# Substitutions in a minibinder against a bacterial dCMP deaminase family protein

The target is a bacterial dCMP deaminase family protein, or possibly one domain of it.

Target sequence: MSQTRPGWDEYYLGIARAVAARASCLRRQVGAVVVVDNAIIATGYNGTPIGVRNCSDGGCPRCASDAPVGAGYDACICVHAEQNAIVFAARHGNATQGGVLYTTLRPCFGCAKEAIQAGIRRIVFAEPFAYASELEEVYRRLIEEAGVDLRHVPA

Starting binder: GSSEEIYELLQELPLNIKQLMKKYGVDPYGEYEVAEFAQDNADDIINGKSVDEVRKNLKKVFKDKVSDKDLDKYLGKVEKYAKEELERR

Predicted structure:
């Protein structure tokens, strides 16, 4: 049996996938890892805030809903994996400047803006995600103007 | 298909499903939720669900009011994206 070592992007995405296995959101499981100077400084998976009942325990109205579309997004109390990773880095006093964000799903607008402001220089994602065409152009322009290297590394 | 071409196919999905939701009176609330729903339809196909299974779910969402013609058009786009994405992987 051949033992081929994965490249760094594949390696950290593999870790992000392991992190995603802990996600408490019933609809979609996402995992994220922030790496600075070849060290993982924080991980995050999507789920309810610390101290709040998990989605699997009925803590999030959106996650418990059969409605796939609707105002439920505004009622969703789950924190995105990327957001958790960045916030946990801050909570534990770990600087994110110059870091690389590895995530199992391309970040939404909010997480992308937060990653930019956290000083993340590169975002590496496994699964694509896209807004409708007109909004997607705004998203891609935001990333381009911020100078962030957005890299798709498929599984 | 290039990565850019595949992304263009993906972008069409949330636009098309949002148009159907408007046409049939399903209130499309947030852009992320619409995109997430469209992505879920494609991921179902990628992960081995039949097109007929996705069609049944869509009929439930639209309370059986959506025409088969409209569903065929949307699902055709979903299948095209899913095929290209599977070939890229």

All structures and binding changes described here are computed predictions, not measurements.

## 1. F37->L

F37->L, in the binder's second helix, is predicted to stabilize the complex. The phenylalanine rests against target V69, whereas the smaller leucine has no lasting partner. Binder M21 also leaves V69, and binder Q39 loses its hydrogen bond to the target P128 backbone. These losses do not explain the gain, but the mutant becomes the working design.

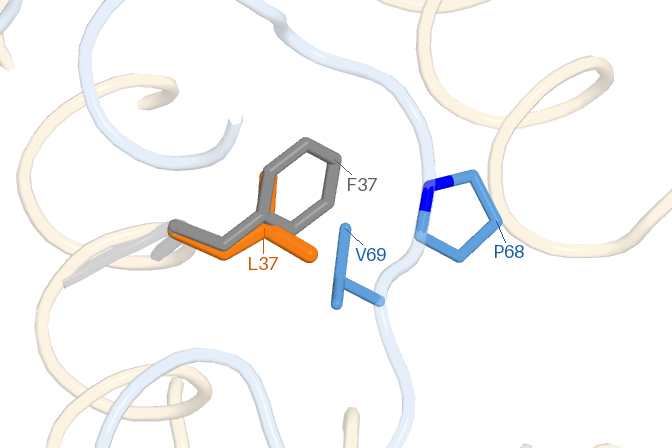
F37->L near target P68 and V69, with the old side chain gray, the new one orange and target residues blue. In every panel, a dashed line is a polar contact in that particular model; the description keeps to bonds found in a majority of the models.

## 2. E12->A

In the first helix, E12->A is predicted to destabilize the complex severely. The mutant cannot be placed on the target with confidence, although the glutamate has no regular contact to lose. The cause is unclear, and E12 stays.

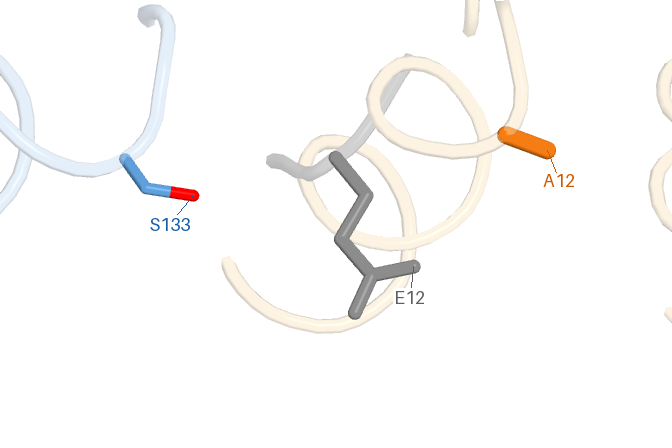
E12->A near target S133, with the mutant superposed on the earlier design's pose.

## 3. P14->V

The prediction for P14->V is a less stable complex. Both side chains sit against target Y131 and A132, so the contact changes lie elsewhere. Binder Y7 trades its hydrogen bond and packing with target E136 for contact with P128, while binder Y29 replaces Y32 against target Y73, and Q39 regains its backbone bond. This rearrangement may be unfavorable overall. The working design keeps proline.

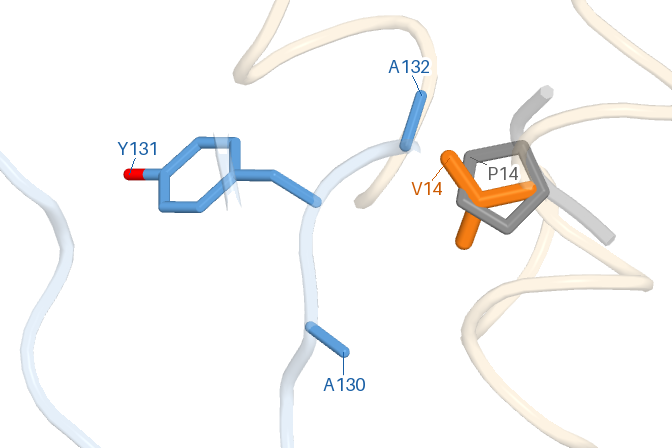
P14->V beside target A130, Y131 and A132.

## 4. L10->I

L10->I is predicted to destabilize the complex greatly. The leucine lies along the target loop at P128, F129 and A130; with isoleucine, no reliable binding arrangement emerges. Isoleucine is just as hydrophobic but branches closer to the backbone, which suggests that shape matters here. L10 remains.

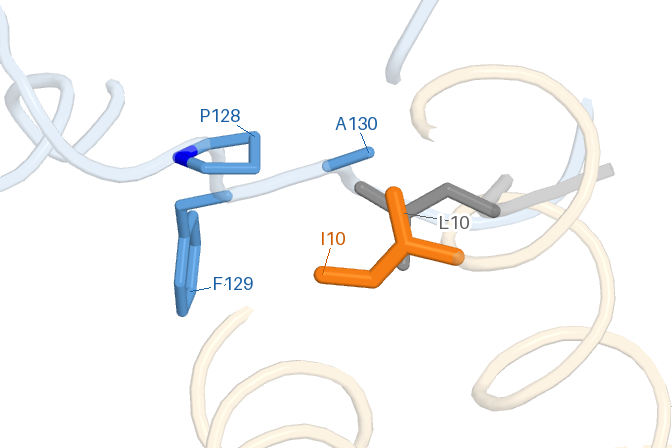
L10->I against target P128, F129 and A130.

## 5. E36->D

Shortening a second-helix acid with E36->D gives a predicted loss of stability. Glutamate forms salt bridges with target R27 and R62, and aspartate with R28 and R62, while binder K60 and V61 come to touch target P68. Since the charge pairing survives, the contacts offer no clear reason for the loss. The substitution is dropped.

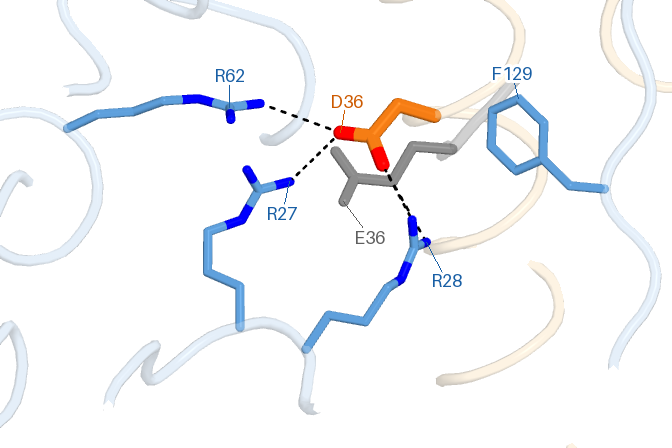
E36->D among target R27, R28, R62 and F129.

## 6. Y32->F, E36->S and R88->W

Together, Y32->F, E36->S and R88->W are predicted to destabilize the complex sharply, and the binder's placement becomes uncertain. In the working design, Y32 nestles among target Y73, H80, C108, F129 and Y131, E36 pairs with target arginines, and R88 leans on target P154. The mutant removes a hydroxyl, strips two charges and adds a bulky ring. The effects cannot be separated, and none of the three is kept.

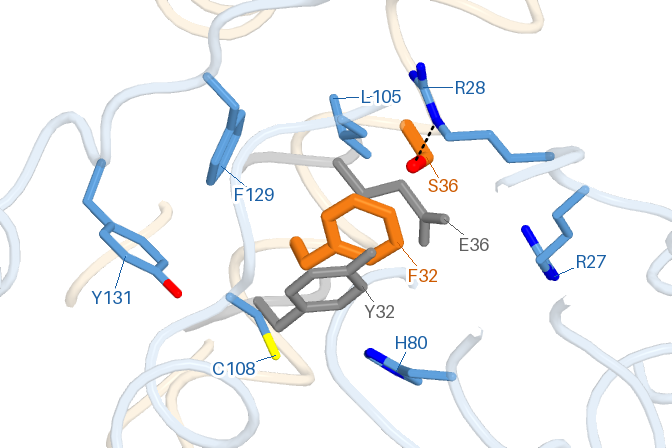
Y32->F and E36->S with target R27, R28, H80, C108, F129 and Y131.

## 7. L15->N

A more stable complex is predicted for L15->N, in the first helix. Leucine simply touches target A132. Asparagine instead sits against target S133 and hydrogen-bonds to both its backbone and its side chain. An amide can donate and accept hydrogen bonds, so it probably suits this polar spot better than a hydrocarbon does. N15 joins the working design.

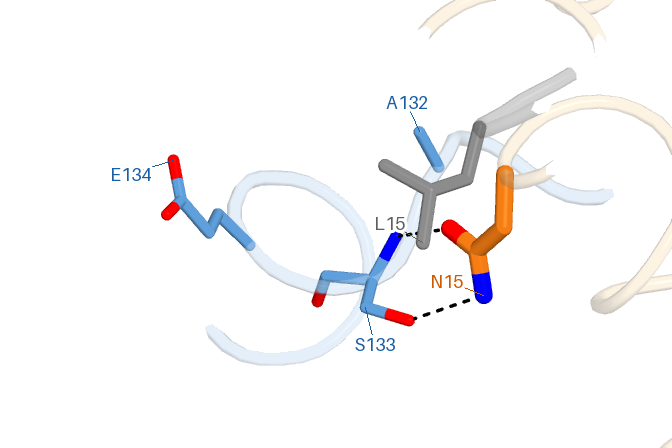
L15->N beside target A132, S133 and E134.

## 8. P14->V, G76->S and R88->L

The combination of P14->V, G76->S and R88->L is predicted to stabilize the complex. V14 keeps proline's contacts with target Y131 and A132. In the fourth helix, L88 keeps arginine's contact with target P154, and position 76 has no steady target partner before or after. Binder S3 gains a hydrogen bond and packing with target H152, while binder Y7 leaves target E136 and R140 and picks up R106.

P14->V alone was unfavorable in an earlier background, so either its companions or the new context may make the difference. All three are carried forward, with none individually credited.

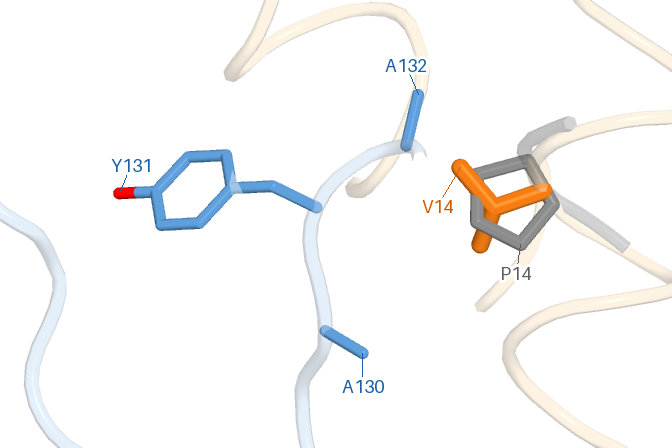
P14->V, one of this mutant's substitutions, beside target A130, Y131 and A132.

## 9. Q11->I

With Q11->I, the predicted stability of the complex rises. Glutamine hydrogen-bonds to the target Y131 backbone and touches E136; isoleucine gives up the bond and fits against both S133 and E136. Its nonpolar surface may cover the carbon atoms of these polar residues well enough to repay that loss. Meanwhile, binder Y32 exchanges target Y73 for H80, and binder D40 leaves target V69. The working design takes I11.

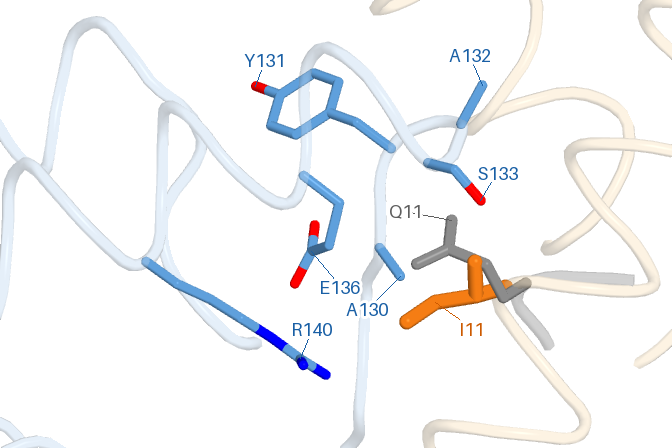
Q11->I near target Y131, S133, E136 and R140.

## 10. E31->D

E31->D leaves predicted stability essentially unchanged. Either acid touches target L135 from the second helix, and neither forms a salt bridge, so the extra reach of glutamate seems to matter little. E31 is retained.

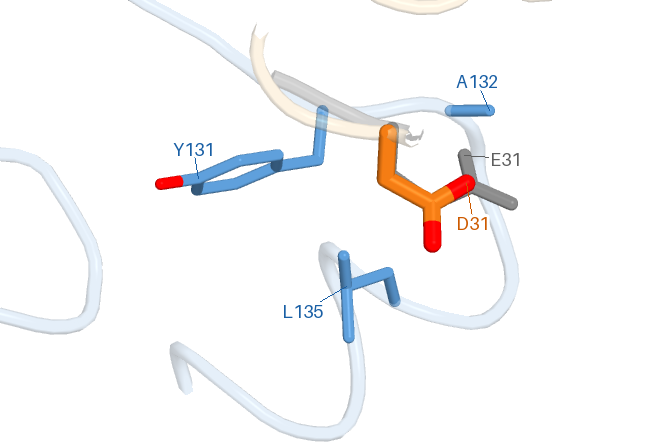
E31->D near target Y131, A132 and L135.

## 11. V14->S, Y32->M and A35->K

Combining V14->S, Y32->M and A35->K is predicted to destabilize the complex heavily. S14 keeps valine's partners and adds a hydrogen bond to the target A130 backbone. M32 holds target C108 and Y131 and reaches Y73, but loses H80 and F129. K35 puts a long, charged chain where alanine meets target F129 and Y131, and binder Y7 loses its hold on F129.

Poorer packing around the target's aromatic rings is a plausible cause, though no single substitution can be blamed. The working design is unchanged.

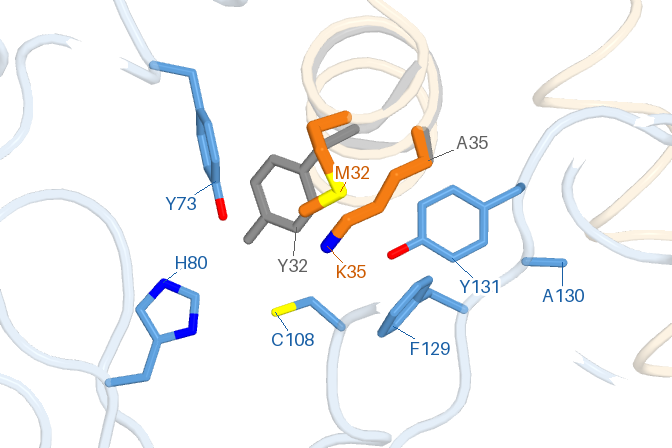
Y32->M and A35->K among target Y73, H80, C108, F129 and Y131.

## 12. Q39->N

Q39->N is predicted to be roughly neutral. The shorter amide still touches target F129 and moves its hydrogen bond from the backbone of P128 to that of A130. The target loop apparently offers a partner for either length. Q39 stays.

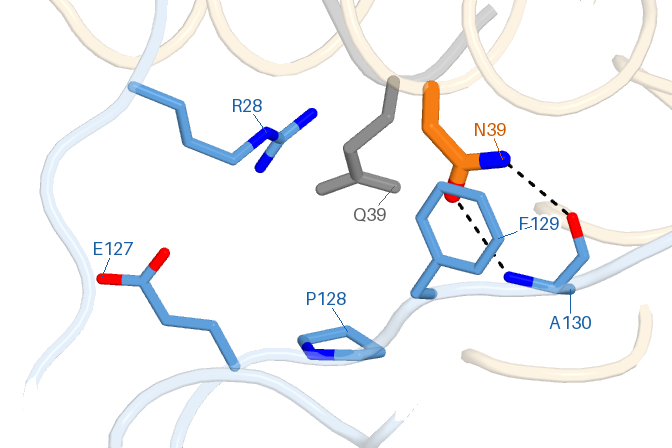
Q39->N beside target P128, F129 and A130.

## 13. S3->P, Y7->E and E36->Q

The mutant carrying S3->P, Y7->E and E36->Q is predicted to form a less stable complex. P3 still touches target H152 but lacks serine's hydrogen bond. Y7 spreads across target R106, F125, P128, F129 and A130 and bonds to the F129 backbone; E7 replaces all this with a salt bridge to R140, uncomfortably near the target's acidic E136. Q36 loses the salt bridge to target R62 and only grazes its neighbors.

Losing the tyrosine's broad footprint could well contribute, but it is not tested alone. All three are discarded.

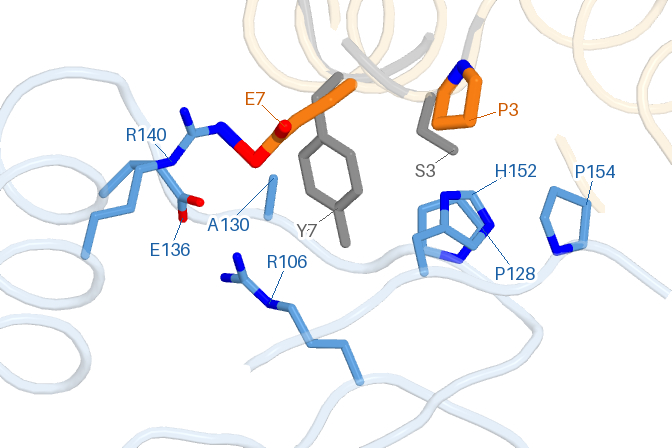
Y7->E and S3->P with target R106, P128, A130, E136, R140 and H152.

## 14. A35->Y

A large predicted destabilization follows from A35->Y. Alanine tucks against target F129 and Y131. Tyrosine keeps F129 and hydrogen-bonds to the P128 backbone, but loses Y131. Binder V14 also loses target Y131, and binder Y32 comes away from target H80 and C108. The ring seems too large for this space, displacing its neighbors, and A35 is kept.

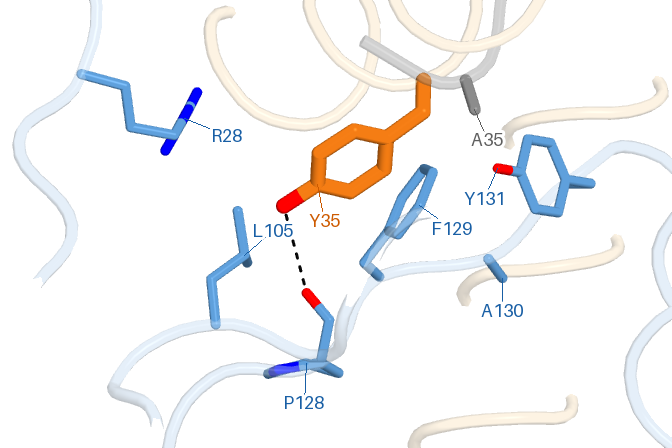
A35->Y against target P128, F129, A130 and Y131.

## 15. E33->S

E33->S makes little difference to predicted stability. Glutamate only brushes target Y73, and serine is similarly distant from G70 and Y73, as expected of a position at the rim of the interface. The working design keeps E33.

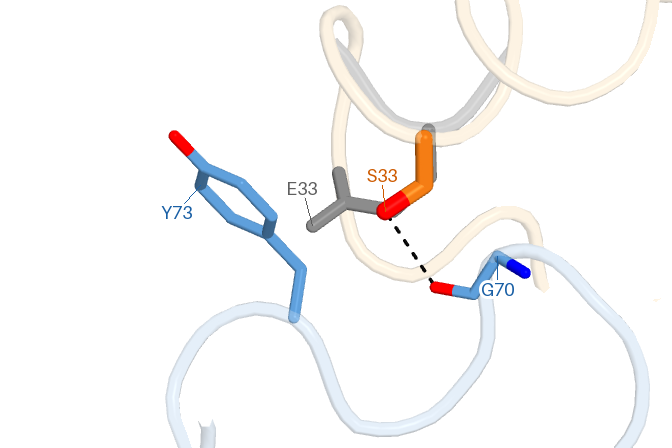
E33->S near target G70 and Y73.

## 16. E36->V

The complex is predicted to be about as stable with E36->V as without it. Valine gives up the salt bridge to target R62 and packs against F129, which may compensate. Since aspartate kept salt bridges yet fared worse in an earlier background, charge alone does not appear to govern this position. E36 remains.

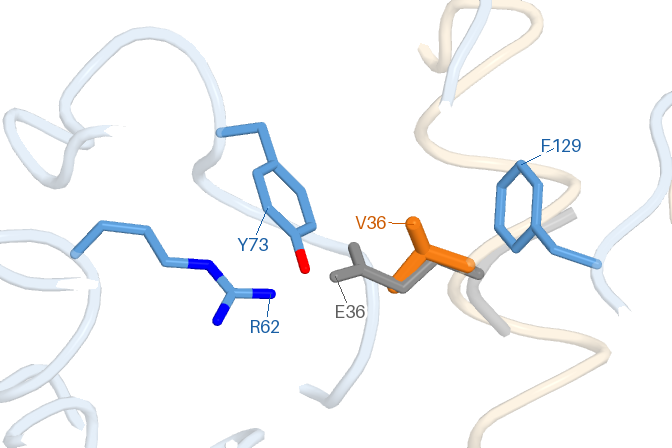
E36->V among target R62, Y73 and F129.

## 17. S3->G

Near the binder's N terminus, S3->G is predicted to destabilize the complex. Serine packs and hydrogen-bonds with H152 on a target strand, and glycine does neither. Binder Y7 also loses packing with target F129, as does binder A35 with target Y131, although binder E36 gains a salt bridge to target R27. Serine probably helps anchor this end of the helix, and it stays.

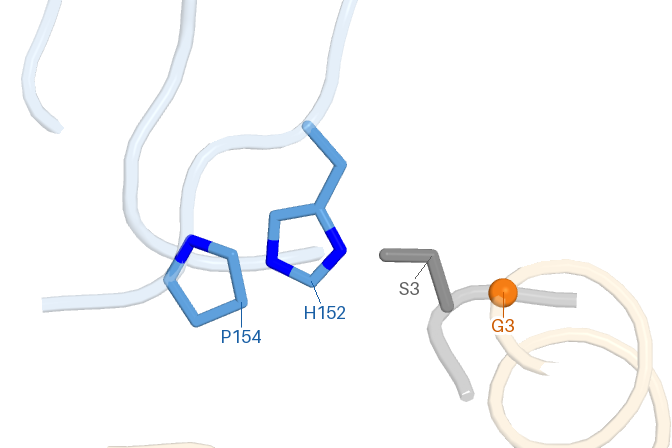
S3->G near target H152 and P154.

## The final design

The best design is mutant 9, which carries Q11->I, P14->V, L15->N, F37->L, G76->S and R88->L. Its modelled interface is confident, and its complex is predicted to be far more stable than the starting one.

Final binder: GSSEEIYELLIELVNNIKQLMKKYGVDPYGEYEVAELAQDNADDIINGKSVDEVRKNLKKVFKDKVSDKDLDKYLSKVEKYAKEELELR

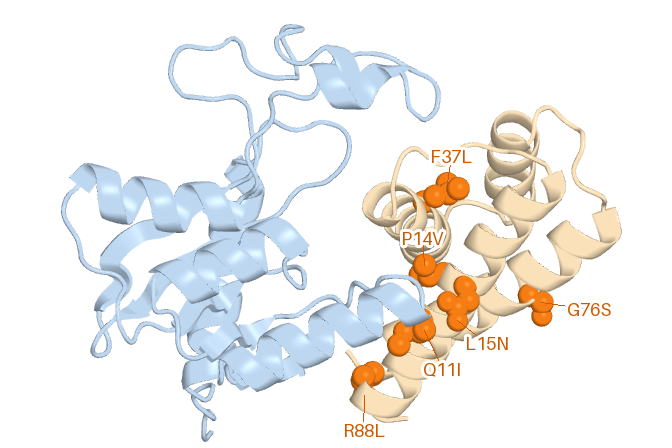
The final complex, with the target pale blue, the binder pale orange and side chains that differ from the start as orange spheres.

## What this target wants

The predictions favor close packing of the binder's first two helices around the target loop from P128 to A132. The first helix supplies a broad aromatic at position 7 and leucine at 10. Beside them, hydrophobic I11 covers target S133 and E136, while polar N15 and S3 hydrogen-bond to target S133 and H152.

On the second helix, the favored arrangement has a small residue at 35 against target F129 and Y131, with Y32 reaching H80 and C108. Support for both tyrosines, Y7 and Y32, comes from their contacts and from combined substitutions only. Leucine is preferred to phenylalanine at 37. Binder D40 and D43 pair with target R28 but are never varied, while positions 31, 33 and 39 tolerate the shorter side chains tried, and 36 accepts glutamate or valine.

The predictions argue against bulk at 35, isoleucine at 10, glycine at 3, aspartate at 36 and alanine at 12. They also discourage adding a hydrogen bond or salt bridge at the expense of packing around target F129 and Y131.